# Mutations in a minibinder against a DUF3862 domain-containing protein

The target is a DUF3862 domain-containing protein from Lacticaseibacillus pantheris.

Target sequence: MKTDRKNDITLDAYNKITTSTSYDDVNKQLGEPNSINESVFSGTTTLIAVYMNKDMTQFATITFTNNAVSSKTETNLK

Starting binder sequence: GRVPVQRNRFLVPAADDPDRWVRVDETIYLDDDGEIYAEVELDEPVDPPYLEYHLQFNRAAARALVDEVGPEELREGNAADFQ

Predicted structure:
Amino acid sequence: MKTDRKNDITLDAYNKITTSTSYDDVNKQLGEPNSINESVFSGTTTLIAVYMNKDMTQFATITFTNNAVSSKTETNLK
Amino acid sequence: GRVPVQRNRFLVPAADDPDRWVRVDETIYLDDDGEIYAEVELDEPVDPPYLEYHLQFNRAAARALVDEVGPEELREGNAADFQ
Repeated sequence: MKTDRKNDITLDAYNKITTSTSYDDVNKQLGEPNSINESVFSGTTTLIAVYMNKDMTQFATITFTNNAVSSKTETNLK
Repeated sequence: GRVPVQRNRFLVPAADDPDRWVRVDETIYLDDDGEIYAEVELDEPVDPPYLEYHLQFNRAAARALVDEVGPEELREGNAADFQ
């Protein structure tokens, strides 16, 4: 179930996510994402995962290229 | 045949309980005619406006991807990798 995040994501936890961290490892650190979009083009898989706090104005969006973090953004994390 | 171009997973409120979230799985395919269509999986009724919002957003994103890359290139790129 994706709505039952036990602990809100902090800005500090978000900042510790590094490029090349795997999808599974990000989920161990942040919990399960609330939304996932996966696209494949020319052998490259792009996965966009949104991790939301209980206050849904606070979230992180993390993009994975072939299972590794390639970019990240956050909004309103504390 | 057809090739998948996007796989989406998202949460929508249950039809009978706005505080309970239901997982929806969606795969958007590109068919041989260059058209896209979606197959949607859910185990129970969900809130129709929230579902429709996600389906429309995802279809628009998939359409944009197909238009940007081209159906022939997507078909070739995805045939081997997107099982």

All structures and binding outcomes described here are computed predictions rather than measurements.

## Round 1: V69P and F82Y

Together, V69P and F82Y are expected to hurt binding, so the starting design remains the parent sequence. The binder's Val69 originally rests against target Phe41, and its Phe82 against target Val40, but the variant cannot be placed reliably. Proline may disturb the first helix, or the added hydroxyl may suit a nonpolar contact poorly.

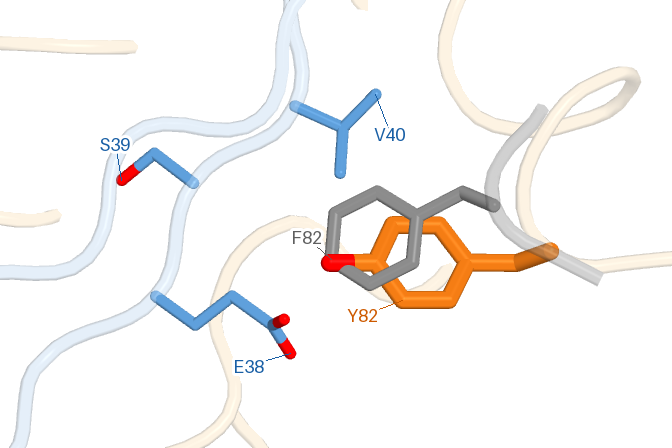
F82Y is shown near target Glu38, Ser39 and Val40, with the old side chain gray, the new one orange and target residues blue. Each close-up shows one of several predicted models, with close polar atoms joined by dashes; the text goes by what most predictions agree on, which may be fewer bonds.

## Round 2: Q56R, G77R and N78S

Computed binding goes down with Q56R, G77R and N78S, and they are dropped. In the parent sequence, Gln56 has no lasting contact, Gly77 grazes target Ser42, and Asn78 hydrogen bonds to the backbone of target Val40. The variant has no well-defined binding mode. Serine may be too short to keep that bond, although either arginine could also be responsible.

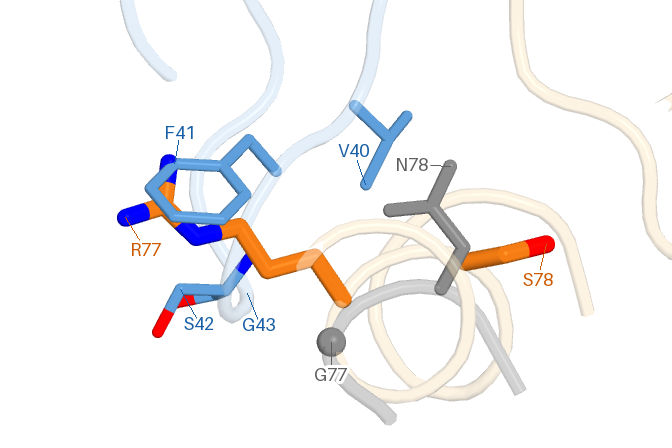
G77R and N78S are overlaid on the parent's pose beside target Val40, Phe41 and Ser42.

## Round 3: F10M

F10M is predicted to boost binding and enters the parent sequence. On the binder's first strand, Phe10 only brushes target Asn34 and Ser35, whereas Met10 settles against Ser35. A flexible side chain may fit here better than a rigid ring. Elsewhere, binder Gln6 and Leu11 gain packing with target Asn37 and Glu32, respectively, and the backbone of binder Pro18 hydrogen bonds to target Lys54.

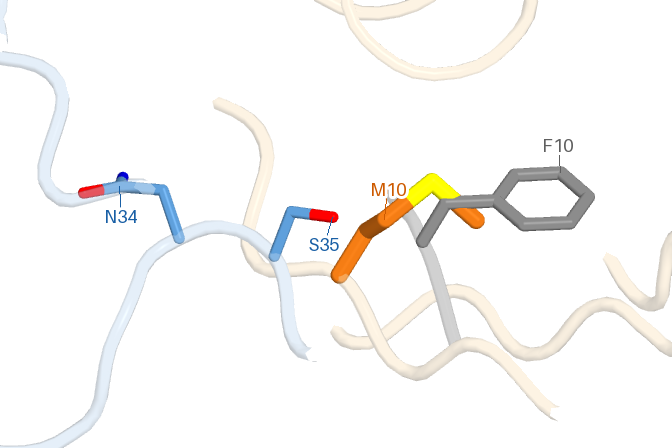
F10M is shown with target Asn34 and Ser35.

## Round 4: Y53F

The Y53F variant is a poorer predicted binder and is not kept. Tyr53, on the binder's first helix, lies against target Met52, and Phe53 reaches target Phe59 as well. However, binder Leu11, Pro18 and Trp21 lose their respective contacts with target Glu32, Lys54 and Lys6. These distant losses may outweigh the local gain.

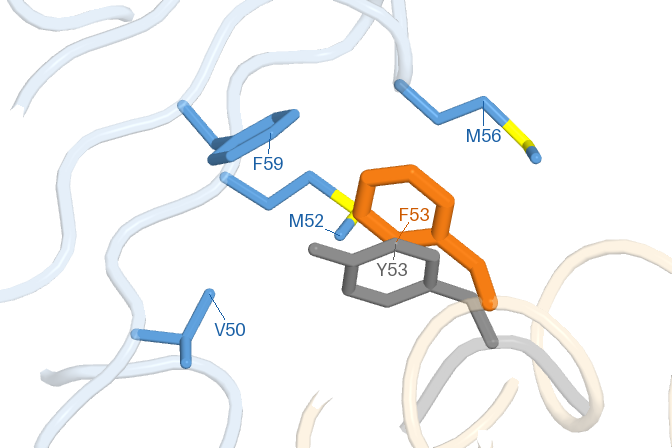
Y53F appears among target Val50, Met52, Met56 and Phe59.

## Round 5: D81A

D81A is predicted to be very harmful, leaving the parent sequence unchanged. Asp81, in a binder loop, touches target Val40 and hydrogen bonds to the backbone of target Ser42. Alanine's side chain cannot make that bond, and the variant finds no dependable position, suggesting that this parent relies on the loop contact.

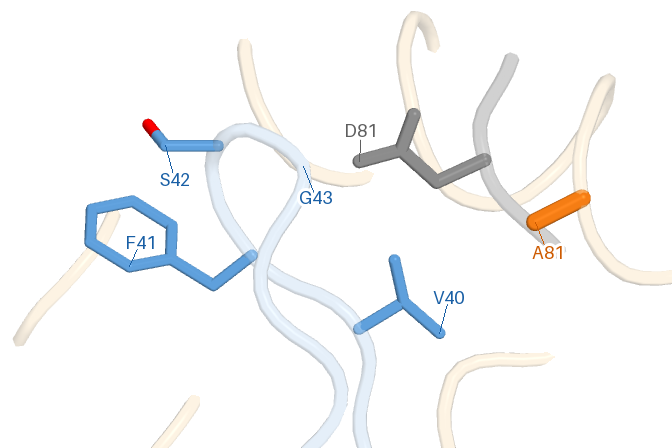
D81A is shown beside target Val40, Phe41 and Ser42.

## Round 6: L42R, Y50P and Y53F

With L42R, Y50P and Y53F, computed binding falls sharply, and the set is discarded. Binder Leu42 has no persistent contact, and binder Tyr53 leans on target Met52. Binder Tyr50 hydrogen bonds to the target's Asn34 and the backbone of its Met52 and Asn53, while packing against Met52 and Met56. Proline cannot reproduce those bonds, but with the variant's placement uncertain, no single mutation can be blamed.

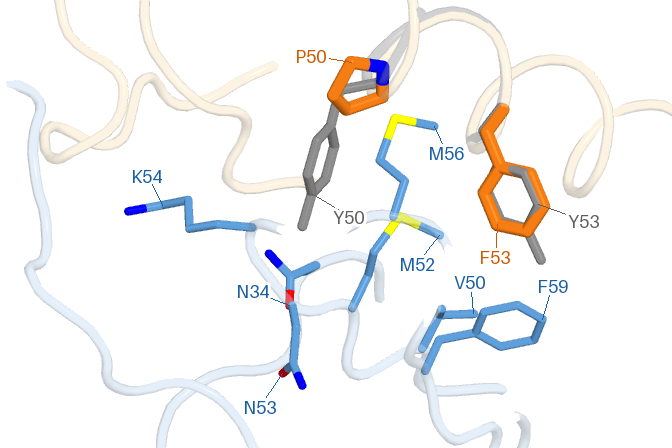
Y50P and Y53F are overlaid on the parent's pose near target Asn34, Met52, Met56 and Phe59.

## Round 7: P13Y

P13Y is expected to hurt binding severely and is not adopted. Pro13, in the binder's first strand, sits against target Lys54, and no reliable complex emerges with tyrosine there. The larger ring may not fit, or the strand may need proline's rigidity.

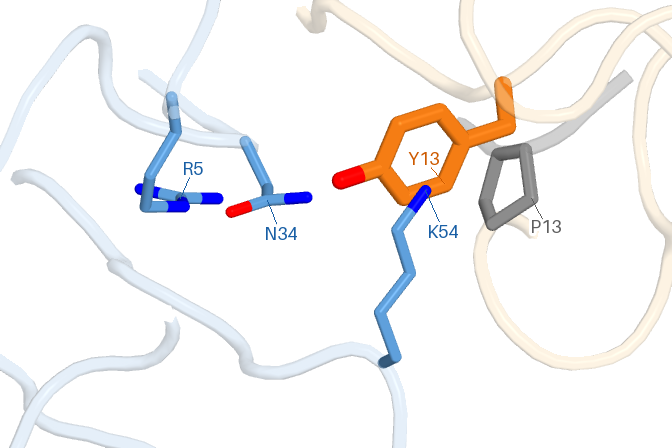
P13Y is shown with target Arg5, Asn34 and Lys54.

## Round 8: P49R, L65F and D81A

Combining P49R, L65F and D81A gives a far better predicted binder, which becomes the parent sequence. On the binder's first helix, Arg49 packs against target Met56, which Pro49 scarcely reaches. Phe65 covers target Ser39 and Phe41, where Leu65 only skims Ser39. Binder Arg7 also gains a salt bridge to target Glu38, while binder Arg23 loses one to target Glu32.

Ala81 gives up the binder's Asp81 contacts with target Val40 and Ser42. Since D81A alone is very harmful in round 5, the new helix packing plausibly compensates, though the contributions of Arg49 and Phe65 cannot be separated.

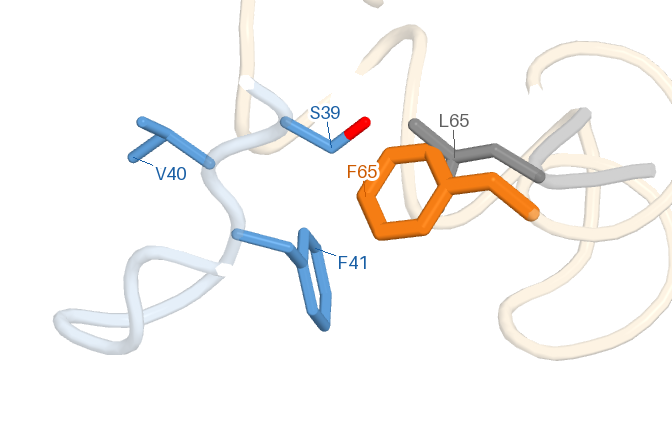
L65F appears next to target Ser39, Val40 and Phe41.

## Round 9: L11K and E73Q

L11K and E73Q are predicted to be harmless but bring no clear gain, so the parent sequence stands. Binder Lys11 trades leucine's packing against target Thr3, Glu32 and Asn34 for a salt bridge to Glu32, keeping the backbone hydrogen bond to Asn34. Binder Arg9 loses its own bridge to Glu32, so the changes may cancel. At binder position 73, glutamine touches target Phe41 as glutamate does.

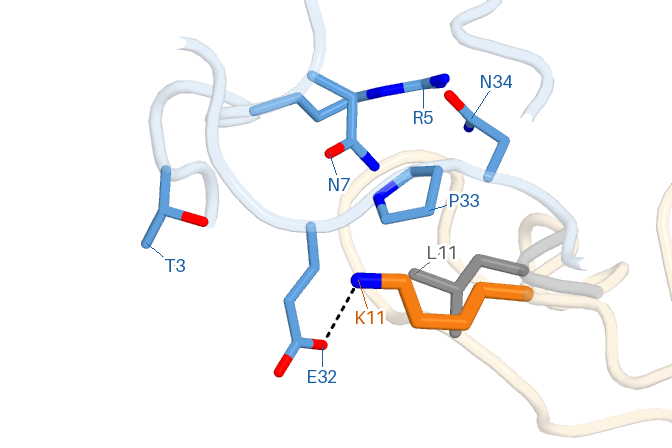
L11K is shown near target Thr3, Glu32 and Asn34.

## Round 10: Y50F and F57Y

The pair Y50F and F57Y is predicted to diminish binding and is set aside. Lacking the hydroxyl, binder Phe50 loses tyrosine's hydrogen bonds and touches only target Met56. Binder Tyr57 loses the packing of Phe57 against target Ile48 and Val50, perhaps because that nonpolar patch disfavors a hydroxyl. The hydrogen bond from binder Asn58 to target Asn37 also disappears. Either mutation could account for the decline.

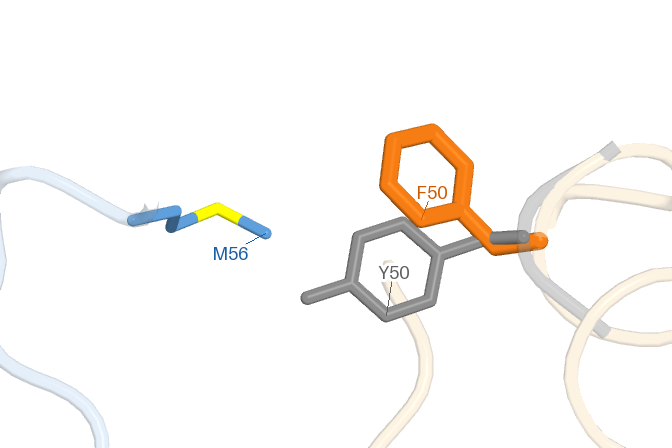
Y50F is shown with target Met56, the old binder overlaid on the new pose.

## Round 11: P18T and Y53I

P18T with Y53I lowers computed binding, and neither is retained. Binder Thr18 lacks the backbone hydrogen bond that Pro18 makes to target Lys54. Binder Ile53 makes no lasting contact, whereas Tyr53 lies against target Met52, Met56 and Phe59. A shorter, branched side chain may not reach this patch, although the loop change could matter too.

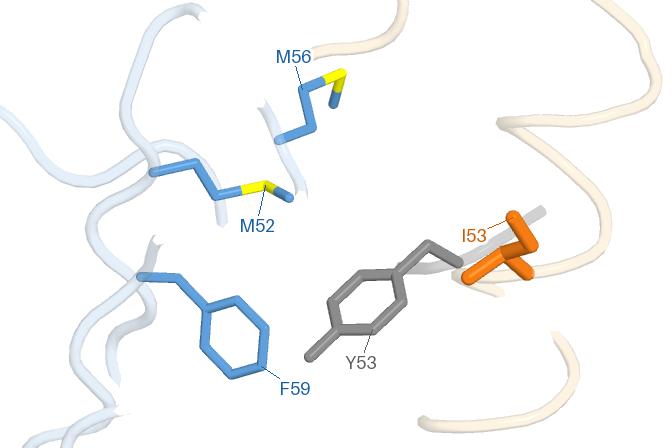
Y53I appears with target Met52, Met56 and Phe59.

## Round 12: Y50D and Y53E

Y50D and Y53E make a much poorer predicted binder and are rejected. Both binder tyrosines engage the target around Met52 and Met56, and neither replacement holds any contact. Carboxylates are costly to bury against nonpolar side chains, which probably contributes. Contacts along the binder's first strand shift as well, with Met10 losing target Ser35.

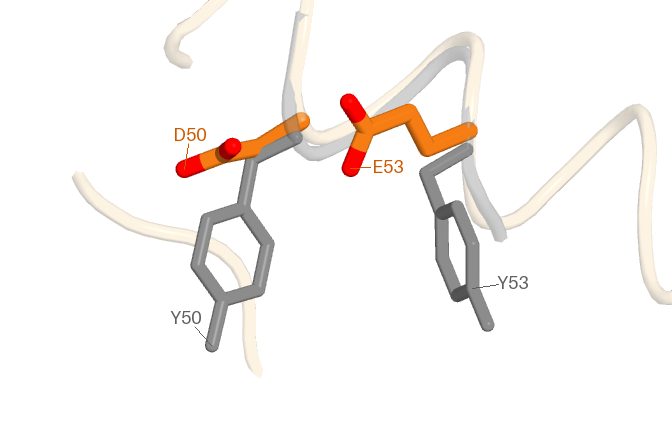
Y50D and Y53E are shown with the old binder overlaid on the new pose and no target residue near enough to draw.

## Round 13: Y50P

On its own, Y50P is expected to help, and it joins the parent sequence. Binder Pro50 keeps only the packing against target Met56, giving up tyrosine's hydrogen bonds, and binder Asp19 loses its salt bridge to target Lys54. The contacts do not explain the gain. Proline is often well accommodated near the start of a helix and might favor a useful local shape. The decline in round 6 may therefore reflect the accompanying mutations or the earlier parent.

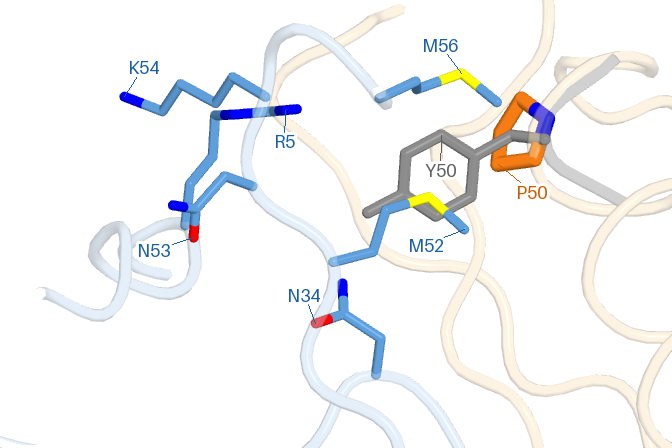
Y50P is shown near target Asn34, Met52, Lys54 and Met56.

## Round 14: Q6L, R9L and N78H

Computed binding drops steeply with Q6L, R9L and N78H, so the parent sequence is kept. Binder Gln6 and Asn78 hydrogen bond to target Asn37 and the Val40 backbone, respectively. Binder Arg9 forms a salt bridge with target Glu32 and pairs with the backbone of target Ile36. The variant cannot be positioned with confidence. Leucine side chains offer neither hydrogen bonds nor charge, a plausible cause, but the individual effects are unresolved.

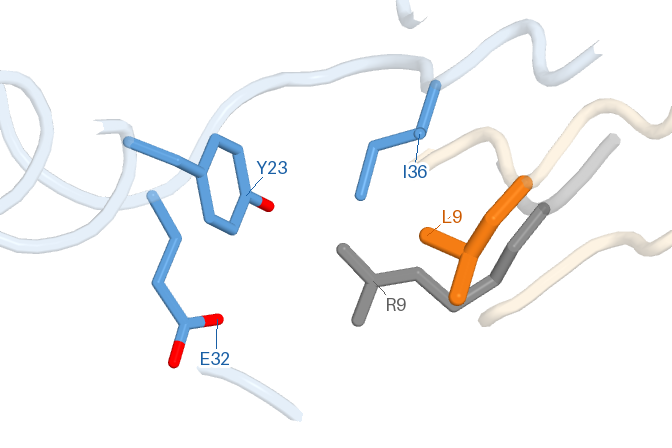
R9L appears with target Tyr23, Glu32 and Ile36.

## Round 15: E41D and Y53F

E41D and Y53F together are predicted to be helpful and are carried forward. Binder position 41, on the third strand, has no stable target contact before or after. Binder Phe53 keeps tyrosine's contact with target Met52 and adds Phe59. Nearby, binder His54 gains a hydrogen bond to target Ser35, and binder Phe57 reaches target Thr61.

Y53F makes the same local contacts in round 4, but with losses elsewhere. The different outcome may come from the intervening mutations or from E41D.

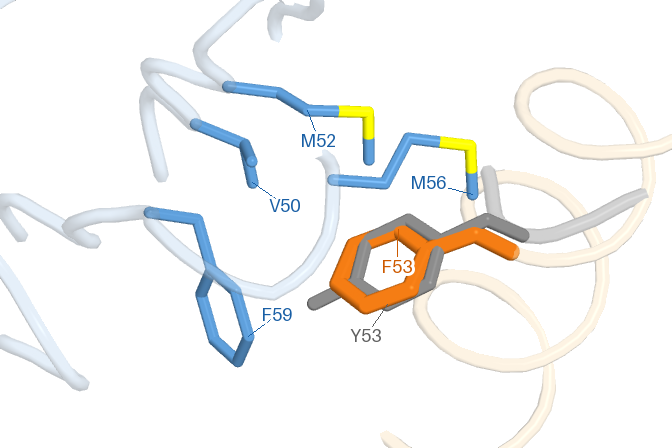
Y53F is shown beside target Val50, Met52, Met56 and Phe59.

## Round 16: P50W

P50W is predicted to diminish binding and is not kept. Where binder Pro50 touches only target Met56, tryptophan also spreads over target Asn34, Met52, Asn53 and Lys54. Yet binder Arg9 loses its salt bridge to target Glu32, and binder Phe57 loses target Thr61. The bulky ring may shift the binder at the expense of more useful contacts.

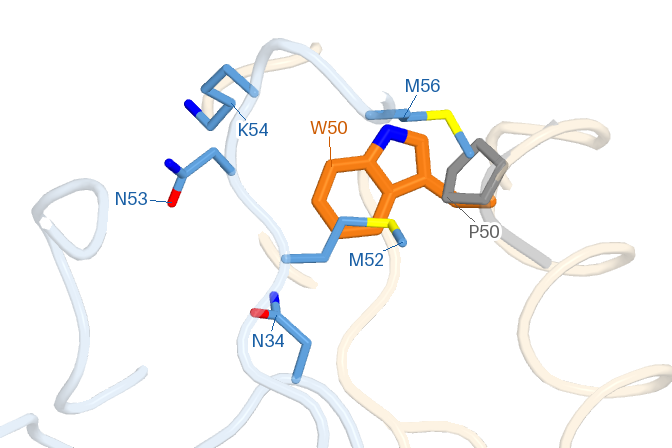
P50W appears among target Asn34, Met52, Asn53, Lys54 and Met56.

## Final design: F10M, E41D, P49R, Y50P, Y53F, L65F and D81A

The best design overall comes from round 15. It is a far better predicted binder than the starting design, and its interface is modelled with confidence.

Final binder sequence: GRVPVQRNRMLVPAADDPDRWVRVDETIYLDDDGEIYAEVDLDEPVDPRPLEFHLQFNRAAARAFVDEVGPEELREGNAAAFQ

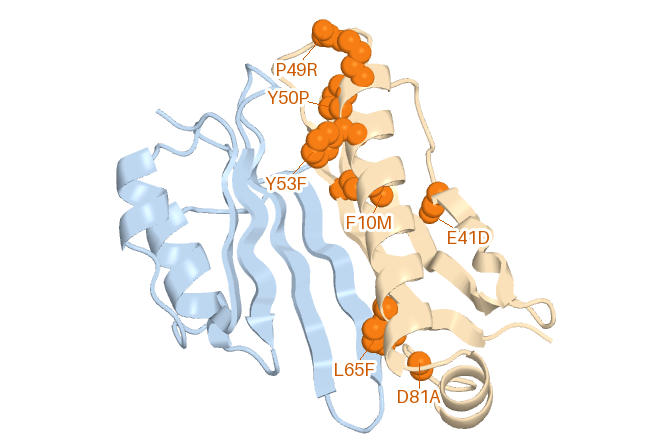
The final complex is shown with the target pale blue, the binder pale orange and side chains that differ from the start as orange spheres.

## What the target wants from a binder

The predictions favor a binder strand whose backbone, at positions 7, 9 and 11, pairs with target Glu38, Ile36 and Asn34. Polar side chains support this pairing: binder Arg7 and Arg9 form salt bridges to target Glu38 and Glu32, and binder Gln6, Asn8 and Asn58 hydrogen bond to target Asn37. Methionine is preferred to phenylalanine at binder position 10, while position 11 appears to tolerate lysine.

Along the binder's first helix, the favored design uses aromatic rings: Phe53 on target Met52 and Phe59, Phe57 on target Ile48, Val50 and Thr61, and Phe65 on target Ser39 and Phe41. Binder Arg49 and Pro50 meet target Met56. Binder Val69, Glu73 and Leu74 gather around target Phe41, and binder Asn78 and Phe82 hold target Val40.

The predictions disfavor tyrosine at binder position 13 and tryptophan at 50. They also disfavor combinations that put acids at 50 and 53 or replace the polar contacts at 6, 9 and 78. More contacts at one position need not improve computed binding, and mutations such as D81A, Y50P and Y53F are best judged within the sequence that carries them.